Interviewer: The target is an HTH lysR-type domain-containing protein from Pseudomonadota.

Target sequence: MDTKWLEDFVSLAETRSFSRSAQLRHITQSAFSRRIQSLEAWAGTDLINRSSYPTTLTPAGEVLHAKALELLQSLQSIKSEMKDEHDPKSDNHPA

Starting antibody Fv, numbered sequentially along each chain: VH: QVQLVQSGAEVKKPGASVKVSCKASGYNFNAKSIVWVRQAPGQGLEWMGDLLVLLRDKFYSENFKGRVTMTRDTSTSTVYMELSSLRSEDTAVYYCARGVNSPDLNTHWGQGTLVTVSS VL: DIQMTQSPSSLSASVGDRVTITCQASQDIYNDLSWYQQKPGKAPKLLIYYADNLEDGVPSRFSGSGSGQDYTLTISSLQPEDFATYYCLQLIRFPLTFGQGTKLEIK

Folding the sequences together gives this model.
């Protein structure tokens, strides 16, 4: 399982669109779809209702989405804390 | 209650930059993208770009590529749009909005920020 | 890029009239279209999403229809508060593109 698959999944859950999420992630739609399928293989279940319009999450997808948001936010916080130990003047207003 | 509160009106000279803020409240700031849309006086709506807040993934309109920067500050739940090298045709009302690209999840718009570019 | 063309550009109508506004995409957008209402000095307000779904709190006199490249917003019985400018927006892919708008005025 790759954290990039979780990022793709969070993007898809938010945009409801394979096409627009692939554009935001700067990859082809076919590559994006294969990475979502890889995440579903790892989970052992479908995470996306592909027959629904708009694209929606399965119950397992809703569980993973909530946990993925927390996990990815924690990883960003850990990365920020490591920067503060090496550079105490770090600023989180990027240009 | 979901709210998007934008910074106040600005008057700028050509060649300057402007940075408009959009403070979000009433929802999980990291879970929703923010879209920026502008409207020149008497004109239609123009999409400027999308920002996925948590991941900071962005997609900008080619019309603004190189002049637009979208950023966020999670500690204040605030998104920023900076437009550089201002021209008179950049005079417009600038809106931030949540849920425009996922409208089944409800939409909310900021009140708009008038940016006037004049000599 | 996908071009969105609205018709008519402006329209005069009376309270109680049935009003139809159309939006044509330059290619298939697979019902990934929203309709917005905007009153002077106000932010846009979502009316219809995914071509034919009514947003919560929007009166049932508003409806959307269409498929492929051709989409329609209908107001079944025009009310005084419906005089505004209406925009369609395609969401199938970036760049997101609005129609040029349809100004609905009181006759």
């Amino acid at each position: 399982m790759d954290t990039k698959w979780l990022e793709d999944f969070v993007s898809l859950a938010e945009t409801r669109s394979f096409s627009r999420s692939a554009q935001l992630r700067h990859i082809t739609q076919s590559a994006f779809s294969r990475r979502i399928q890889s995440l579903e293989a790892w989970a052992g279940t479908d995470l996306i209702n592909r027959s629904s319009y708009p694209t929606t999450l399965t119950p397992a997808g809703e569980v993973l989405h909530a946990k993925a948001l927390e996990l990815l936010q924690s990883l960003q916080s850990i990365k920020s804390e490591m920067k503060d130990e090496h550079d105490p003047k770090s600023d989180n207003h990027p240009a | 209650q979901v709210q998007l509160v934008q910074s106040g009106a600005e008057v700028k000279k050509p060649g300057a930059s402007v940075k408009v803020s959009c403070k979000a409240s009433g929802y999980n700031f990291n879970a929703k993208s923010i879209v920026w849309v502008r409207q020149a006086p008497g004109q239609g709506l123009e999409w400027m770009g999308d920002l996925l807040v948590l991941l900071r993934d962005k997609f900008y309109s080619e019309n603004f590529k190189g002049r637009v920067t979208m950023t966020r500050d999670t500690s204040t739940s605030t998104v920023y749009m900076e437009l550089s090298s201002l021209r008179s045709e950049d005079t417009a009302v600038y809106y931030c909005a949540r849920g425009v690209n996922s409208p089944d999840l409800n939409t909310h718009w900021g009140q708009g920020t008038l940016v006037t570019v004049s000599s | 890029d996908i071009q969105m063309t609205q018709s008519p550009s402006s329209l005069s109508a009376s309270v109680g009239d049935r009003v139809t506004i159309t939006c044509q995409a330059s290619q298939d957008i697979y019902n990934d279209l929203s309709w917005y209402q905007q009153k002077p000095g106000k932010a846009p307000k979502l009316l219809i999403y995914y071509a034919d779904n009514l947003e919560d709190g929007v009166p049932s006199r508003f409806s959307g229809s269409g498929s492929g490249q051709d989409y329609t917003l209908t107001i079944s019985s025009l009310q005084p508060e419906d005089f505004a400018t209406y925009y369609c927006l395609q969401l199938i892919r970036f760049p997101l593109t609005f129609g040029q708008g349809t100004k609905l005025e009181i006759k």

Designer: The structures and the effects of every edit are inferred from computed predictions, not measured.

Interviewer: Which way does heavy-chain Ser33Arg + light-chain Asn31Tyr + light-chain Asp32Phe move binding?

Designer: Sharply downward, by prediction, so the start remains the reference. Heavy-chain Ser33 sits against target Glu14, and light-chain Asn31 against target Tyr53, each with a backbone hydrogen bond. Light-chain Asp32 only grazes the target. The larger replacements may crowd the interface, but the candidate has no reliable placement to show that.

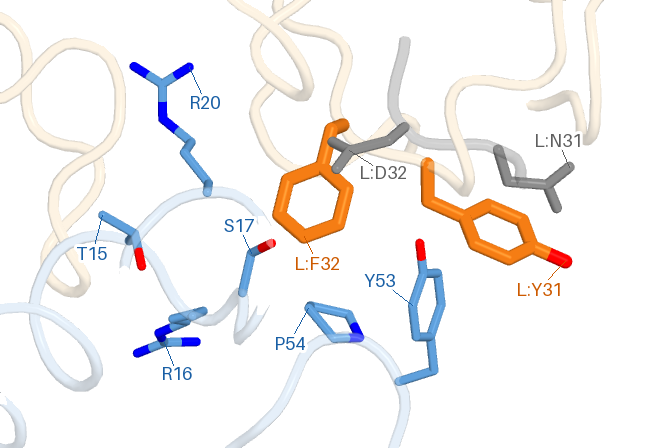
Light-chain Asp32Phe + Asn31Tyr near target Arg20 and Tyr53, with old side chains gray, new ones orange and target residues blue. The close-ups each come from a single predicted structure, whose polar contacts are dashed; the text follows the consensus of the predictions, so the two can differ.

Interviewer: Compared with the reference, does heavy-chain Asp104Lys improve binding?

Designer: No, predicted binding is on a par, and Asp104 stays. This CDR-H3 aspartate forms a salt bridge with target Arg16, whereas lysine finds no lasting contact. Light-chain Tyr30 gains packing against target Tyr53. The bridge seems dispensable here.

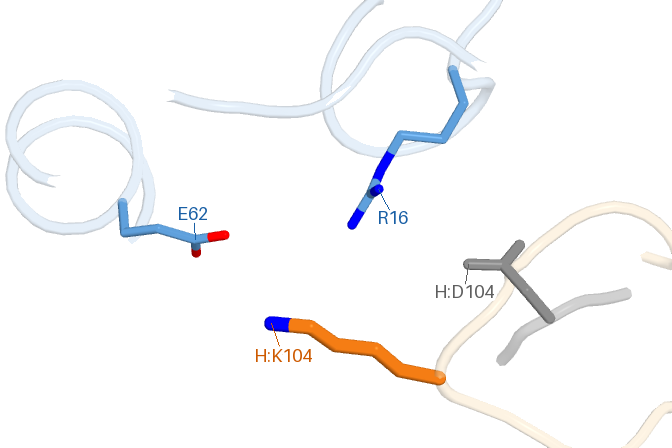
Heavy-chain Asp104Lys near target Arg16 and Glu62, with the old binder laid onto the new pose.

Interviewer: Should I prioritize heavy-chain Leu52Thr + Leu54Ala + Asp104Glu?

Designer: No, predicted binding falls, so the reference stands. In CDR-H2, Leu52 rests on target Ser11 and Glu14, while Leu54 lies against the target's helical Leu69, Leu72 and Gln73. Their smaller replacements scarcely reach the surface. Glu104 keeps the bridge to target Arg16, so lost packing is the likelier cause.

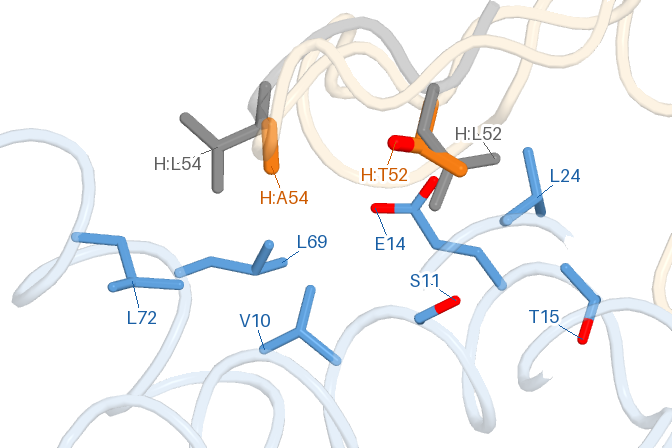
Heavy-chain Leu54Ala + Leu52Thr near target Ser11, Glu14, Leu69 and Leu72.

Interviewer: Should I worry about heavy-chain Asn30Leu + heavy-chain Gly99Leu + light-chain Phe94Leu?

Designer: No, it is predicted to enhance binding and becomes the reference. Heavy-chain position 30 trades a hydrogen bond to target Gln73 for packing against it. Heavy-chain Leu99 makes a backbone hydrogen bond to target Arg20, where glycine had no steady contact. Light-chain Leu94 keeps phenylalanine's contacts with target Arg20, Gln23 and Leu24.

Heavy-chain Asp50 also gains a salt bridge to target Arg20, while light-chain Leu91 and Ile92 lose backbone hydrogen bonds. Reorganization around that arginine may help, but no single edit can take the credit.

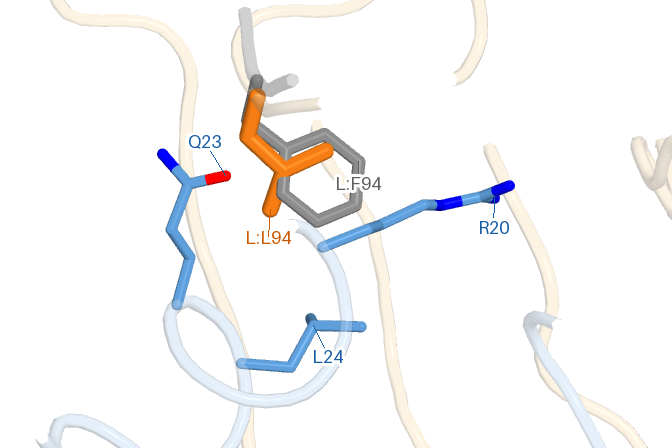
Light-chain Phe94Leu beside target Arg20, Gln23 and Leu24.

Interviewer: Is heavy-chain Asp104Trp worth pursuing?

Designer: No, it is modelled to bind worse and is dropped. Aspartate bridges to target Arg16, though it lies near the like-charged target Glu62. Tryptophan instead leans on target Arg16 and Thr56, and heavy-chain Val100 and Pro103 lose their packing. Since lysine was tolerated earlier, a bulky ring disturbing CDR-H3 is a better guess than the missing charge.

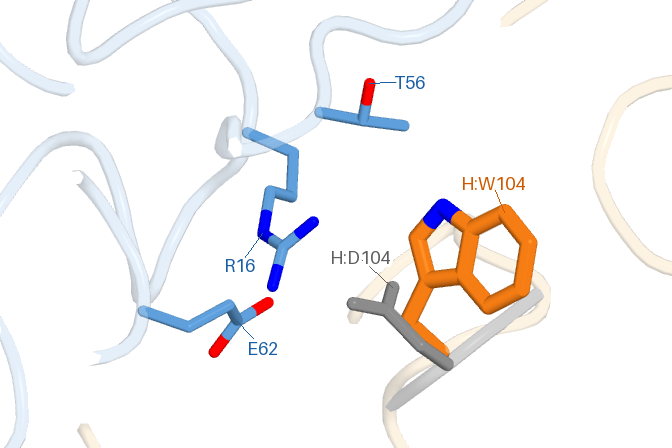
Heavy-chain Asp104Trp near target Arg16, Thr56 and Glu62.

Interviewer: Estimate the effect of heavy-chain Ala31Lys + heavy-chain Leu54Asn + light-chain Leu91Gln.

Designer: It likely impairs binding severely, and the reference holds. Heavy-chain Ala31 and Leu54 both touch target Leu69, while light-chain Leu91 just brushes target Ser17 and Arg20. Polar side chains may suit the leucine patch poorly, but the candidate's position is too uncertain to read new contacts.

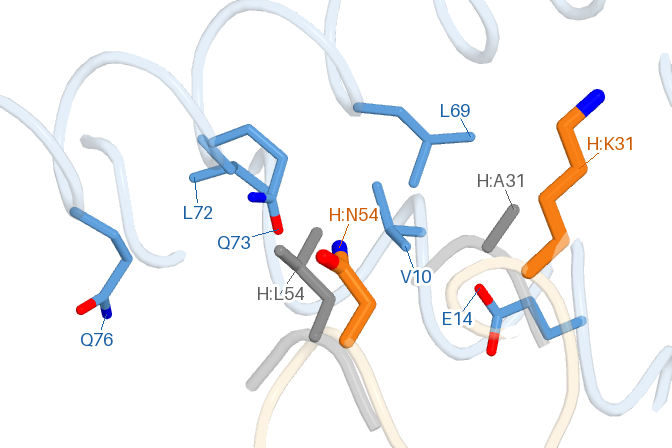
Heavy-chain Leu54Asn + Ala31Lys near target Leu69, Leu72 and Gln73.

Interviewer: In what direction, if any, does heavy-chain Asp57Val move binding?

Designer: Downward in the prediction, so Asp57 stays. This CDR-H2 residue gives up its salt bridge to target Arg25, and valine packs against target Leu24 instead. Heavy-chain Phe59 also reaches target His26, yet the added packing brings no net benefit.

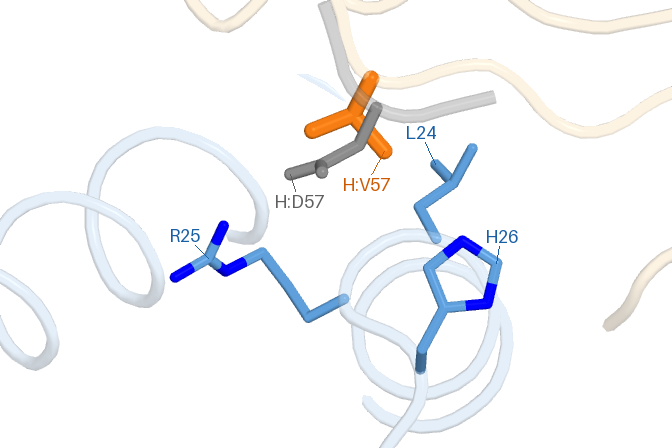
Heavy-chain Asp57Val near target Leu24, Arg25 and His26.

Interviewer: Does heavy-chain Arg98Lys + light-chain Arg93Asn + light-chain Leu94Glu improve on the reference?

Designer: No, predicted binding declines, and none is kept. Heavy-chain position 98 loses its faint touch on target Glu14. In the light chain, Asn93 hydrogen-bonds to target Ser19, which arginine only skimmed, and Glu94 retains leucine's contacts while adding a salt bridge to target Arg20. However, heavy-chain Leu99 loses its bond to that arginine, and heavy-chain Val100 leaves target Arg16. The new polar contacts may come at CDR-H3's expense.

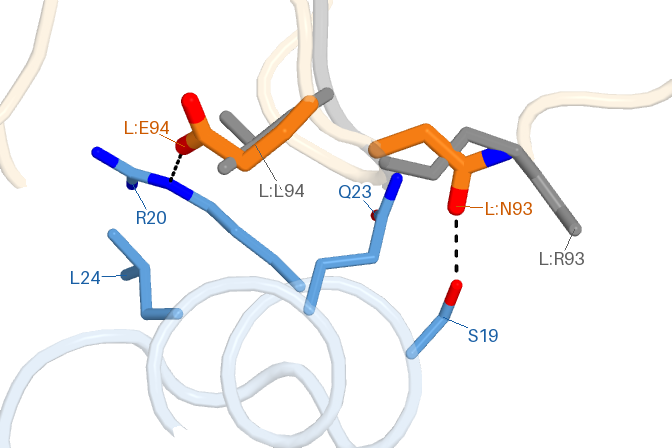
Light-chain Leu94Glu + Arg93Asn near target Ser19, Arg20, Gln23 and Leu24.

Interviewer: Does heavy-chain Leu54Tyr deserve priority?

Designer: No, predicted binding falls steeply, so Leu54 remains. Tyrosine still lies against target Leu69, Leu72 and Gln73, and hydrogen-bonds to the backbone there. But the position's backbone bond to target Gln76 disappears, as does the bond from heavy-chain framework Arg72 to the same glutamine. I infer that the ring fits this helix less well than leucine, despite contacts gained elsewhere.

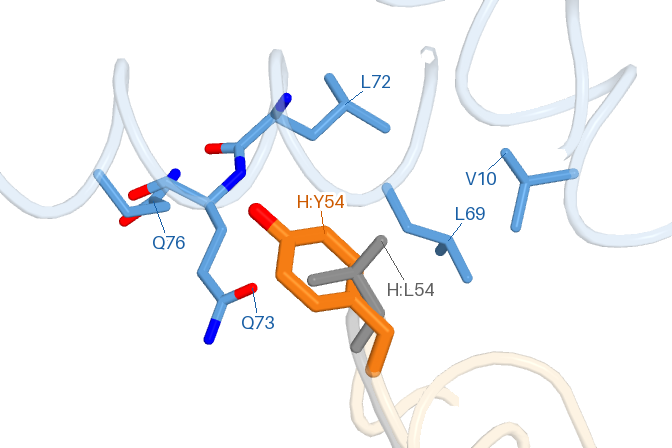
Heavy-chain Leu54Tyr beside target Leu69, Leu72, Gln73 and Gln76.

Interviewer: Is heavy-chain Asp57Ser any cause for concern?

Designer: No, it seems to leave predicted binding alone, and the reference is unchanged. Serine loses the bridge to target Arg25 and hardly touches it or target Leu24. So the missing bridge alone probably doesn't explain valine's result. A branched, nonpolar side chain may simply suit this spot less than a small polar one.

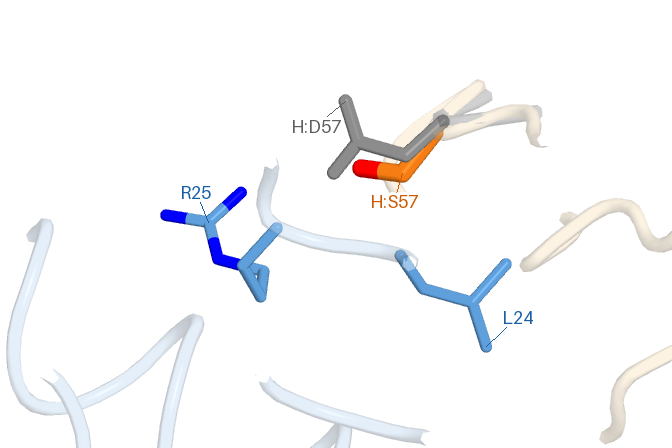
Heavy-chain Asp57Ser near target Leu24 and Arg25.

Interviewer: Is heavy-chain Asp50Asn + Leu52Pro + Lys58Arg worth taking further?

Designer: No, it is predicted to bind far worse and is set aside. Asn50 still touches target Leu24 but lacks aspartate's bridge to target Arg20. Pro52 loses leucine's packing on target Ser11 and Leu24, and Arg58 loses lysine's backbone bond to target His26. Heavy-chain Arg72 and Leu99 also shed hydrogen bonds. Proline might distort CDR-H2, though these effects can't be separated.

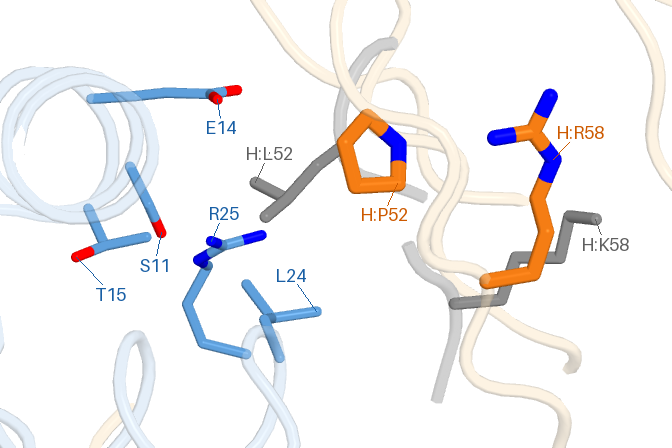
Heavy-chain Leu52Pro + Lys58Arg near target Ser11, Leu24 and Arg25.

Interviewer: What is your estimate for heavy-chain Ala31Lys + Leu52His + Leu54Ser?

Designer: It likely impairs binding greatly, leaving the reference in place. Lys31 touches target Leu69 as alanine did. His52 keeps target Ser11 but exchanges Leu24 for Glu14. Ser54 largely withdraws from the helix that leucine covered, and heavy-chain Arg72 again loses target Gln76. That fits a need for leucine at position 54, without isolating it.

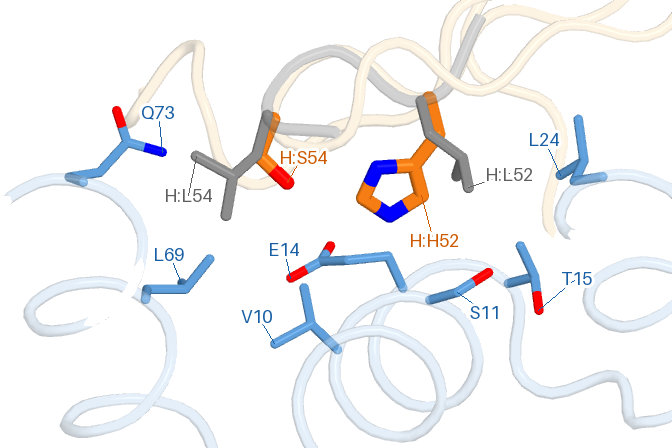
Heavy-chain Leu52His + Leu54Ser near target Ser11, Glu14, Leu24 and Leu69.

Interviewer: Which way does heavy-chain Leu30Phe + heavy-chain Leu52Phe + light-chain Leu96Arg shift binding?

Designer: Downward, as modelled, so the leucines stay. Heavy-chain Phe30 still rests on target Gln73, and heavy-chain Phe52 moves off target Leu24 to cover Val10, Ser11 and Glu14. Light-chain Arg96 puts a positive charge beside target Arg20, where leucine packed. That target arginine gains light-chain Asp32 as a partner but loses heavy-chain Asp50 and Leu99, so repulsion plausibly contributes.

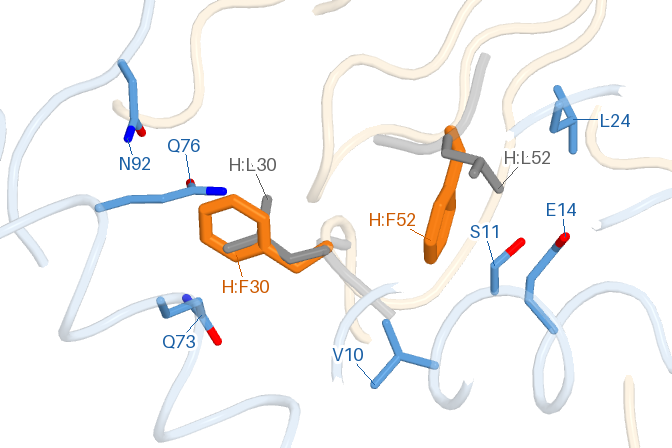
Heavy-chain Leu52Phe + Leu30Phe near target Val10, Ser11, Glu14 and Gln73.

Interviewer: Against the reference, is light-chain Leu96His an improvement?

Designer: No, computed binding declines, and Leu96 is retained. Histidine keeps this CDR-L3 position against target Arg20 and adds a hydrogen bond, but light-chain Leu94 stops packing on that arginine. Nonpolar support for its long side chain may matter more than another polar partner.

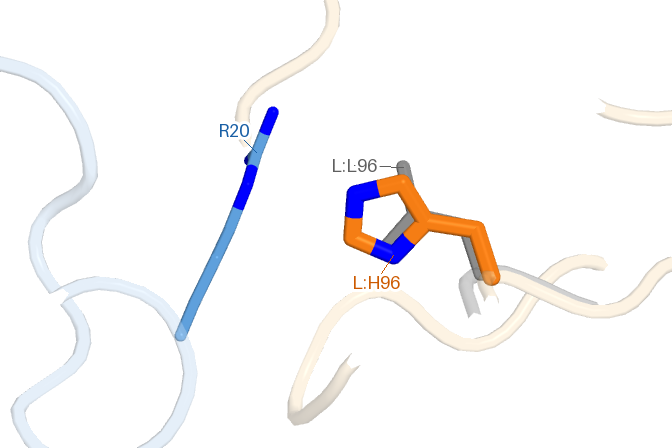
Light-chain Leu96His beside target Arg20.

Interviewer: Should I prioritize heavy-chain Lys32Leu?

Designer: Yes, predicted binding rises, and this candidate becomes the reference. Both lysine and leucine at this CDR-H1 position only graze target Glu14, and heavy-chain Val100 loses its packing on target Arg16. The contacts don't explain the gain.

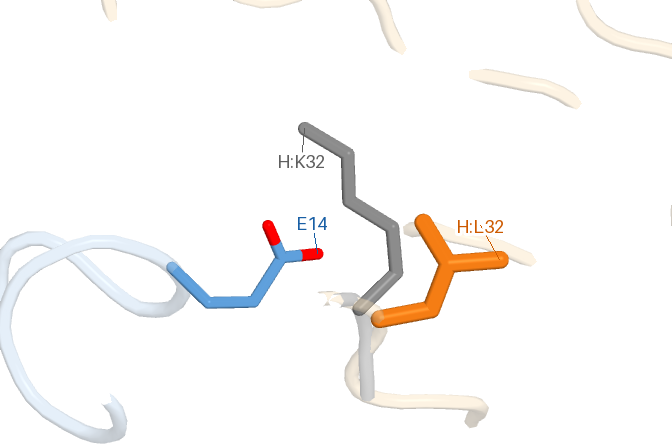
Heavy-chain Lys32Leu near target Glu14.

Interviewer: Should I worry about heavy-chain Leu55Asn + heavy-chain Phe59Tyr + light-chain Tyr50Thr?

Designer: Yes, binding is predicted to worsen greatly, so the reference stands. Heavy-chain Leu55 lies against target Glu7 and Arg25, heavy-chain Phe59 against target Gln23, and light-chain Tyr50 against target Tyr53 and Pro54. None of the replacements holds a steady contact. The antibody shifts, and heavy-chain Leu54 and Pro103 lose packing too, perhaps because several supports go at once.

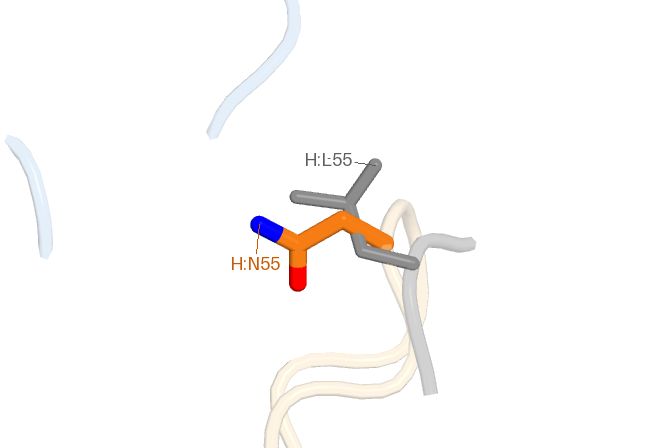
Heavy-chain Leu55Asn, with the old binder laid onto the new pose and no target residue close enough to be drawn.

Interviewer: Which design comes out best overall?

Designer: The one carrying heavy-chain Asn30Leu + Lys32Leu + Gly99Leu and light-chain Phe94Leu. It is predicted to bind far better than the start, with a confidently modelled interface.

Final sequence: VH: QVQLVQSGAEVKKPGASVKVSCKASGYNFLALSIVWVRQAPGQGLEWMGDLLVLLRDKFYSENFKGRVTMTRDTSTSTVYMELSSLRSEDTAVYYCARLVNSPDLNTHWGQGTLVTVSS VL: DIQMTQSPSSLSASVGDRVTITCQASQDIYNDLSWYQQKPGKAPKLLIYYADNLEDGVPSRFSGSGSGQDYTLTISSLQPEDFATYYCLQLIRLPLTFGQGTKLEIK

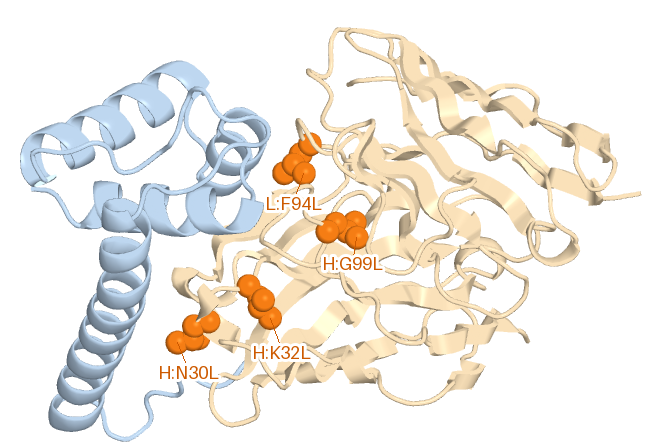
The whole final complex, with the target pale blue, the binder pale orange and side chains that differ from the start as orange spheres.

Interviewer: What does this target want from a binder?

Designer: The predictions favor moderately sized nonpolar side chains against its helices. The clearest case is heavy-chain Leu54 on target Leu69, Leu72 and Gln73, with target Gln76 held by hydrogen bonds. Heavy-chain Leu30, Ala31, Leu52, Leu55 and Phe59 extend the packing, and light-chain Tyr50 covers target Tyr53 and Pro54, though these positions change only in combinations. Leucine is also favored over lysine at heavy-chain 32, for unclear reasons.

Target Arg20 appears best served by a salt bridge from heavy-chain Asp50, a backbone bond from heavy-chain Leu99, and packing from light-chain Leu94 and Leu96. Target Glu14 meets heavy-chain Ser33 and Arg98. The salt bridges from heavy-chain Asp57 and Asp104 look more dispensable, since serine and lysine, respectively, are tolerated.

The predictions argue against tyrosine at heavy-chain 54, valine at 57 and tryptophan at 104, and against histidine at light-chain 96. More tentatively, they discourage shrinking the CDR-H2 leucines or placing positive charge beside target Arg20. They favor keeping the surrounding contacts intact over adding a hydrogen bond or salt bridge that displaces them.